# A nanobody on the helices of an arsenate reductase family protein

The surface this nanobody covers is mostly helical, with a few loop residues in between. It is rich in glutamates, which sit beside a lysine and several hydrophobic side chains, so a binder meets both charged groups and greasy surface. The target is an arsenate reductase family protein.

Target sequence: MYDFYEYPKCSTCRKAKATLDNLDIDYKAIDIKLNPPTAEQFEKWFEEVPVKKFFNTSGLVYREMGLKDKLADLNEHEAAELLASNGMLVKRPLMVKDNKIVLIGFKEEAYQALAQ

Starting nanobody: DVQLVESGGGLVQAGGSLRLSCAASGFTFTTLLEYWGRQAPGKGREWVSGINGITGHIAYASSVKGRFTISRDNAKNTLYLQMNNLKPEDTALYYCVKWVLPLGGGGTSYSLVKYWGQGTQVTVSS

Modelled complex:
Amino acid sequence: MYDFYEYPKCSTCRKAKATLDNLDIDYKAIDIKLNPPTAEQFEKWFEEVPVKKFFNTSGLVYREMGLKDKLADLNEHEAAELLASNGMLVKRPLMVKDNKIVLIGFKEEAYQALAQ
Amino acid sequence: DVQLVESGGGLVQAGGSLRLSCAASGFTFTTLLEYWGRQAPGKGREWVSGINGITGHIAYASSVKGRFTISRDNAKNTLYLQMNNLKPEDTALYYCVKWVLPLGGGGTSYSLVKYWGQGTQVTVSS
Repeated sequence: MYDFYEYPKCSTCRKAKATLDNLDIDYKAIDIKLNPPTAEQFEKWFEEVPVKKFFNTSGLVYREMGLKDKLADLNEHEAAELLASNGMLVKRPLMVKDNKIVLIGFKEEAYQALAQ
Repeated sequence: DVQLVESGGGLVQAGGSLRLSCAASGFTFTTLLEYWGRQAPGKGREWVSGINGITGHIAYASSVKGRFTISRDNAKNTLYLQMNNLKPEDTALYYCVKWVLPLGGGGTSYSLVKYWGQGTQVTVSS
């Protein structure tokens, strides 16, 4: 069973959720604003996925903090802690299984591949 | 004017203890992240221990876990690092870092800012 981190008001997350339902894939929906992944989870995921991939660069919080100009100055510990502190900084949706990042963002082809 | 000033370094025998302080002044802001780093001669910077000001999460590098304790005195706006059972490999320049959101931008937005101090030297003799 997958952990599906979403922001319920996000249209991309709603498309991803509908795709999971159509594929009959078991998942637990987690509101990323209320229950973001922990810093320890992000640090584990950074071992396989670049840090920048986890940031919601089109988001209001990202822009208001001026993170575009600061991202290169963050080490992995700082980035993980920052992402854990505000779920609206986190790119969504996220698909996680057994504490491993499976997918970041929504691509229908990638979601279809999960059913195979 | 914003300043971070570290103190408490010095020369100590292996097995000894030191307590580092990082006093912050001139700050009117929300602290998001604060941590201690260190740099040994001829080596890169190493993250040592940090506190997340929003979540309260505390973490330690594996090399210091069980020997070092990070803490904060909010009233004094001071970050501490208690270092016990010091080893020669702990010899380094220790510095503190803070990521903050400045209070009041006069407008509708503010940018995340990083501050760090000059550091305090810790030398552990064998």

Nothing here is measured in a lab: structures and outcomes alike come from computational prediction. Residues are numbered sequentially along each chain, without an antibody numbering scheme.

In the starting model, all three binding loops reach the target. CDR1 lies against the target's E78 and E81, CDR2 against E81 and S85, and CDR3 against M65, K70, D73, L74 and E78. Each design is built from the running best and compared with it, beginning with the starting nanobody.

## Beside the target's E78 and S85

W99K replaces a CDR3 tryptophan that rests against the target's K70, D73, L74 and E78 and hydrogen bonds to E78. The design is predicted to bind far worse, and the starting nanobody stays the running best. The complex no longer has a reliable modelled arrangement, so the lysine's contacts are unknown. A positive charge might seem suited to this acidic patch, but a thin, flexible chain probably cannot stand in for a broad ring that both packs and donates a hydrogen bond.

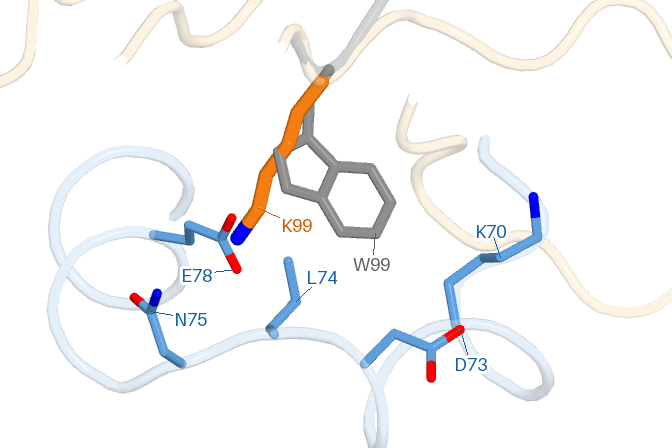
W99K laid onto the earlier design's pose, with the old side chain in gray, the new one in orange and the target's K70, D73, L74, N75 and E78 in blue. In every panel, a dashed line is a polar contact in that particular model; the text goes by what most predictions agree on, which may be fewer bonds.

In CDR2, T55R replaces a threonine that sits against the target's S85. This is predicted to impair binding severely and is dropped. No trustworthy placement of the nanobody emerges, but one plausible reading is that the long, charged arginine cannot be accommodated where the short threonine fits.

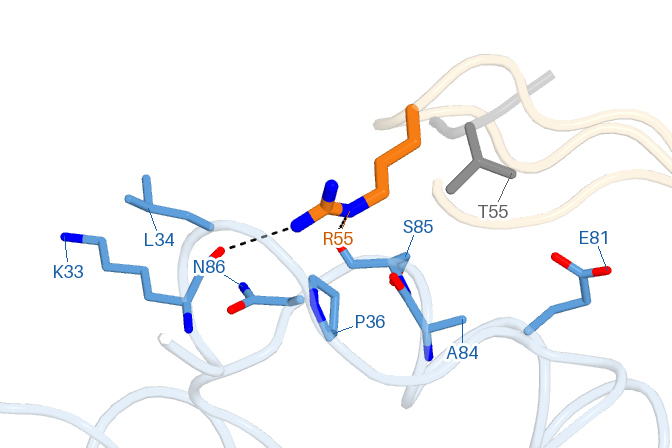
T55R, shown with target residues including E81, A84, S85 and N86.

## CDR3 along the target's E64 to K70

S111P changes a CDR3 serine that only grazes the target's E64, M65 and G66. The design comes out ahead in the prediction and becomes the running best. Proline touches those residues just as lightly, but its neighbor Y110 gains a backbone-to-backbone hydrogen bond with the target's E64. Because proline restricts the backbone, it may hold the loop in a shape that suits this surface.

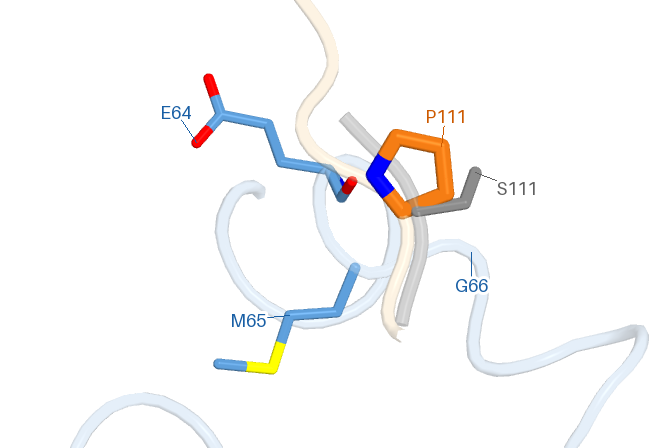
S111P beside the target's E64, M65 and G66.

T108G removes a CDR3 side chain that brushes the target's E64. Predicted binding is about the same, and the replacement is not kept. The glycine has no consistent contact with the target, and the bond from the binder's Y110 to E64 disappears. That bond alone therefore seems unlikely to explain the proline's benefit.

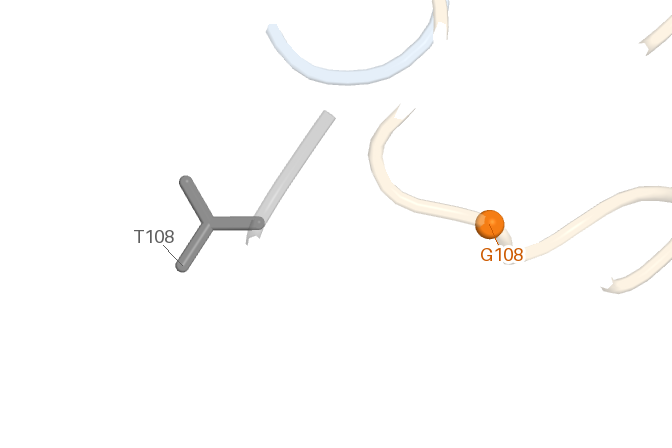
T108G, with the old binder laid onto the new pose and no target residue near enough to draw.

L112E replaces a CDR3 leucine whose side chain lies on the target's M65 and whose backbone hydrogen bonds to K70 and to the backbone of M65. The design falls far behind in the prediction and is set aside. There is no dependable model of its contacts. Putting a carboxylate against methionine would plausibly sacrifice hydrophobic packing and add the cost of stripping water from a charge.

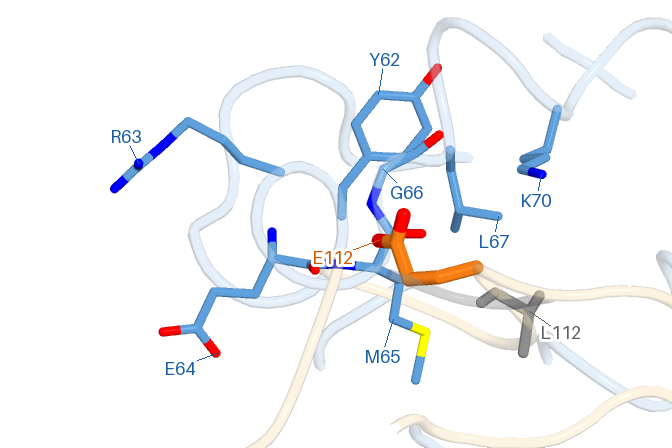
L112E laid onto the earlier design's pose, with target residues including E64, M65, L67 and K70.

P111I exchanges the binder's new proline, in light contact with the target's E64, M65 and G66, for isoleucine. The replacement is expected to hurt, so proline stays. Isoleucine skims the same residues, while the backbone bond between the binder's Y110 and the target's E64 is lost. Since serine, proline and isoleucine make similar contacts, loop shape is a likelier explanation than side-chain packing.

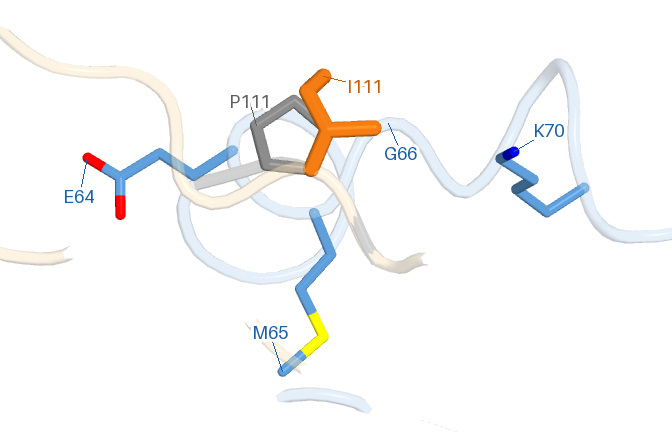
P111I with the target's E64, M65, G66 and K70.

## CDR1 and CDR2 around the target's E81

L33I moves the branch point of a CDR1 side chain that leans on the target's E78 and E81. This design is predicted to bind better, and L33I joins S111P in the running best. Isoleucine keeps those contacts and also reaches the target's L82, while over in CDR3, S109 settles against the target's E64. The added hydrophobic contact may contribute, though it cannot be separated from the shift in CDR3.

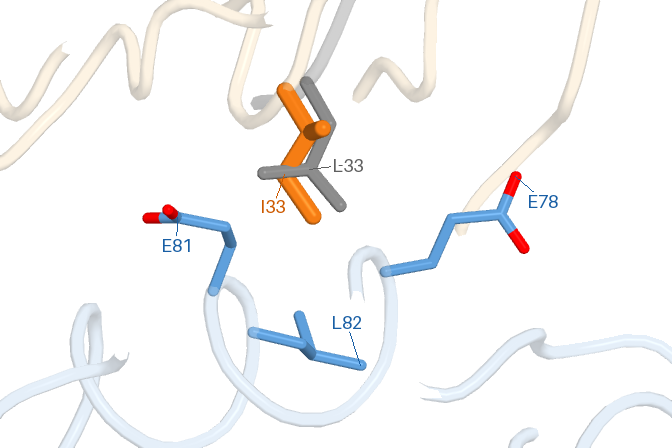
L33I with the target's E78, E81 and L82.

H57Y replaces a CDR2 histidine that hydrogen bonds to the target's E40 and E81 and also rests against E40. The design is predicted to bind much more weakly, and histidine is retained. Tyrosine lies against the target's A39 and makes neither bond. Histidine's compact ring, with its two nitrogens, seems suited to bridging the glutamates, whereas tyrosine's lone hydroxyl sits farther out.

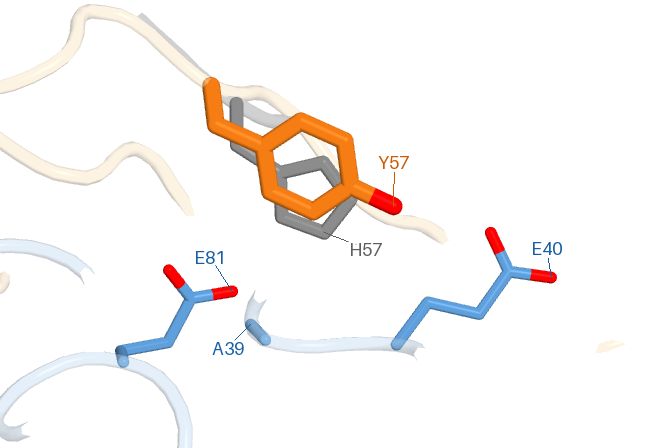
H57Y with the target's A39, E40 and E81.

## The loops facing the target's E64, M65 and L82

Y110G + L112I changes two CDR3 residues. Y110 has only a glancing contact with the target's E64. In the running best, L112 lies against the target's L82 and makes its backbone bonds to M65 and K70. Together the replacements are predicted to improve binding, and both are carried forward.

I112 keeps the backbone bonds and now nestles against the target's M65 and L67, while G110 skims E64 and M65. The binder's L101 loses its packing with M65, and S109 its packing with E64. Isoleucine may fit this hydrophobic spot better, or glycine may let the loop settle differently, but neither replacement is tested alone.

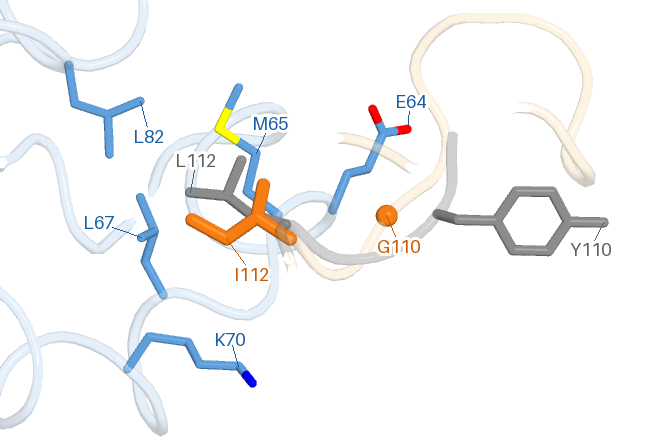
Y110G + L112I with the target's E64, M65, L67, K70 and L82.

T108G + V113L alters two CDR3 residues that have no lasting contact with the target. The prediction is essentially level, and the running best stands. G108 now grazes the target's E64 and L113 its K70, contacts that are probably too light to matter.

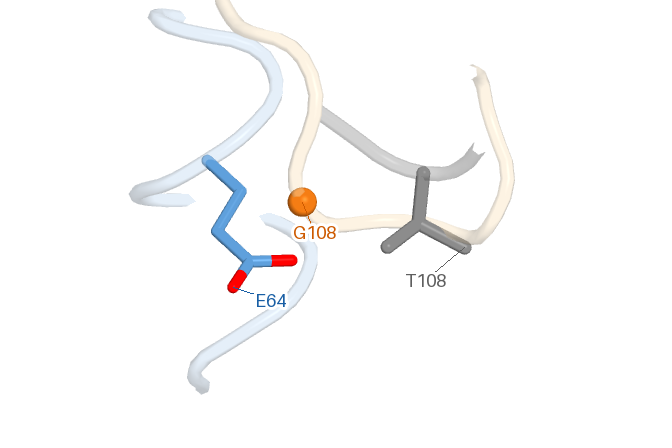
The T108G replacement from this pair, with the target's E64.

T108G is then made alone in the same running best, where the threonine is free of steady target contact. Predicted binding hardly moves, and the design is not adopted. Glycine does not engage the target either, which suggests that this part of the loop contributes little to the interface.

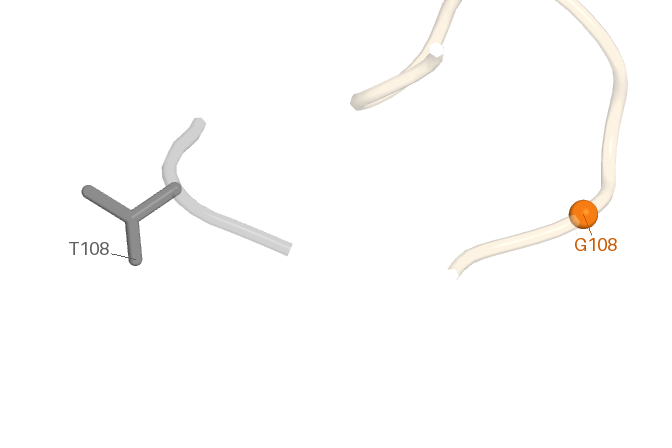
T108G, with the old binder superimposed on the new pose and no target residue within drawing distance.

L32I changes a CDR1 leucine that sits against the target's L82. The design comes out about even in the prediction, so leucine stays. Isoleucine keeps the L82 contact. Elsewhere, the binder's L101 regains the target's M65, while T55 loses its packing with S85 and I112 with L67. Either hydrophobic side chain appears to serve at position 32.

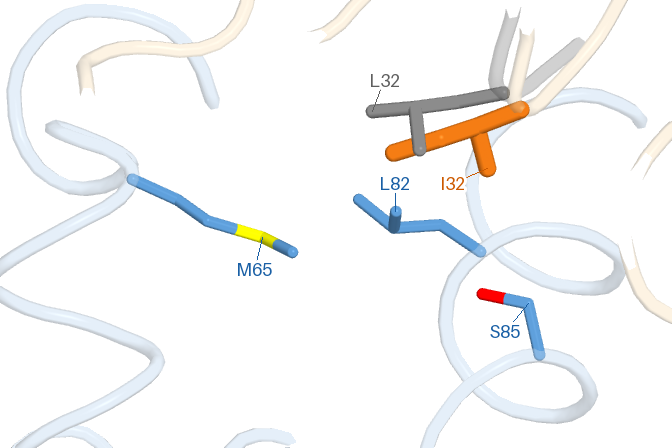
L32I with the target's M65, L82 and S85.

T108G + S109V replaces the CDR3 threonine that holds no steady contact and the adjacent serine, which brushes the target's E64. The pair is expected neither to help nor to hurt and is not kept. G108 remains out of contact, while V109 packs against E64. A hydrophobic side chain probably gains little from lying on a charged glutamate.

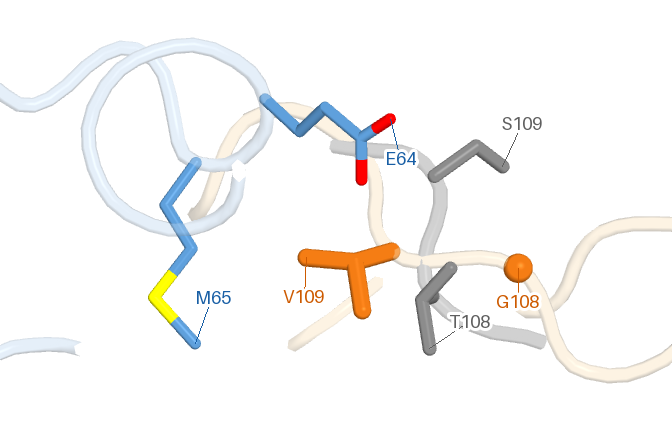
T108G + S109V with the target's E64 and M65.

L32I + K114S combines the CDR1 replacement beside the target's L82 with removal of a CDR3 lysine that forms a salt bridge to the target's E78. Binding is predicted to stay much the same, leaving the running best in place.

I32 still meets L82, and S114 has no regular partner. The shifts seen with L32I alone recur. In addition, the binder's I112 picks up the target's L82, and W99 loses its packing with D73. Since L32I alone also changes little, the salt bridge looks dispensable, perhaps because water competes for both charges and the binder's Y35 and W99 already supply E78 with hydrogen bonds.

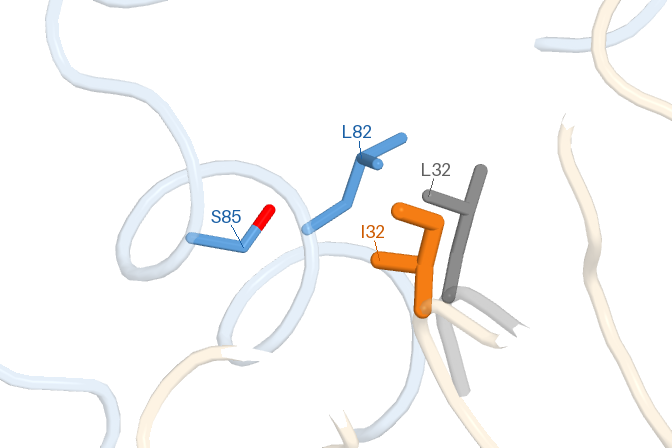
The L32I replacement from this pair, with the target's L82 and S85.

G110D + P111L replaces two CDR3 residues that lightly touch the target's E64 and M65, with the proline also grazing G66. The design is predicted to bind worse and is dropped. D110 brings a negative charge close to E64, while L111 makes the same faint contacts as proline. Charge repulsion and the loss of proline's backbone constraint are both plausible causes. The second agrees with P111I, but this pair cannot separate them.

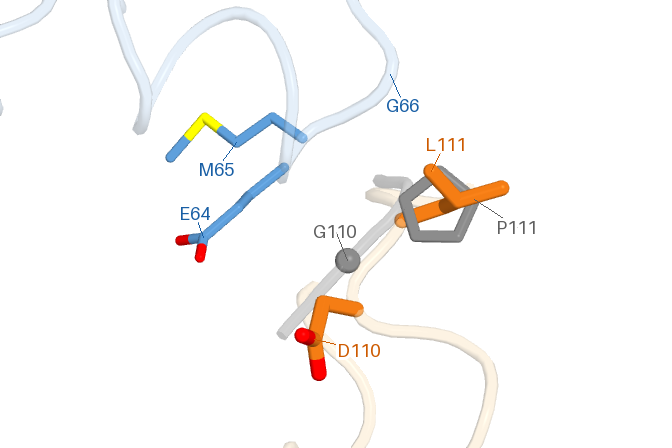
G110D + P111L with the target's E64, M65 and G66.

I33L restores the original CDR1 leucine in place of the isoleucine that contacts the target's E78, E81 and L82. The prediction shows little difference, and the running best keeps isoleucine. Leucine holds E78 and E81 but loses L82, and the binder's K114 gains a hydrogen bond to the backbone of the target's D73. Isoleucine's earlier advantage may depend on the rest of the binder, whose CDR3 has since changed, though the contacts do not settle why.

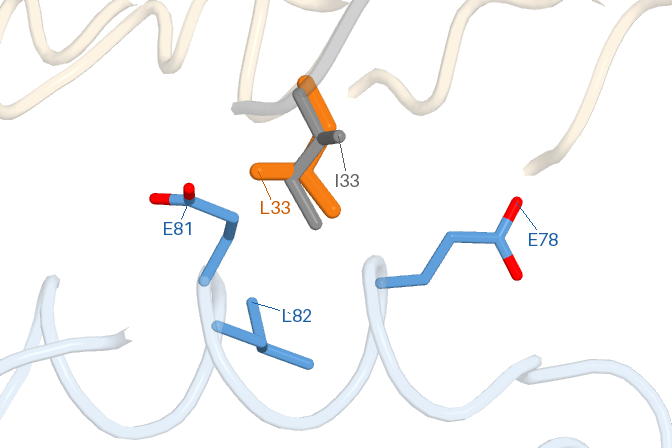
I33L with the target's E78, E81 and L82.

## The whole interface

The best design overall carries L33I + Y110G + S111P + L112I. It is predicted to bind far better than the starting nanobody, and its interface is modelled with confidence.

Final nanobody: DVQLVESGGGLVQAGGSLRLSCAASGFTFTTLIEYWGRQAPGKGREWVSGINGITGHIAYASSVKGRFTISRDNAKNTLYLQMNNLKPEDTALYYCVKWVLPLGGGGTSGPIVKYWGQGTQVTVSS

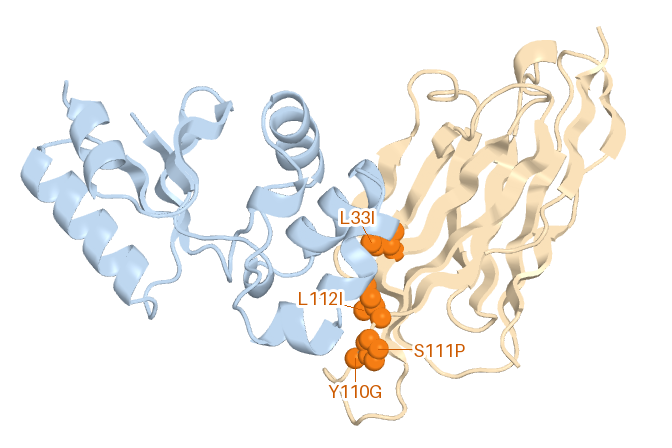
The final complex, with the target in pale blue, the binder in pale orange and the side chains that differ from the start as orange spheres.

Around the target's glutamates, the predictions favor well-placed hydrogen-bonding groups over added positive charge. The binder's W99 offers a broad aromatic surface and a bond to E78, and H57 bridges E40 and E81. Lysine at 99 and tyrosine at 57 are both predicted to be very costly, whereas the salt bridge from K114 appears optional. The binder's Y35 and N52 also bond to this region, and W47 and I54 rest on the target's H77 and S85, although no design tests those positions.

Against the target's M65, L67 and L82, the predictions favor branched hydrophobic side chains. Leucine or isoleucine serves at binder positions 32 and 33 in the final background. The favored CDR3 has proline at 111 and pairs glycine at 110 with isoleucine at 112, whose backbone bonds to the target's M65 and K70. The replacements tried at binder positions 108, 109 and 113 make little difference.

The predictions argue against a negative charge at binder position 112, and possibly at 110 beside the target's E64. They also disfavor trading P111 for a bulky aliphatic residue, or putting a long arginine where the small T55 meets the target's S85.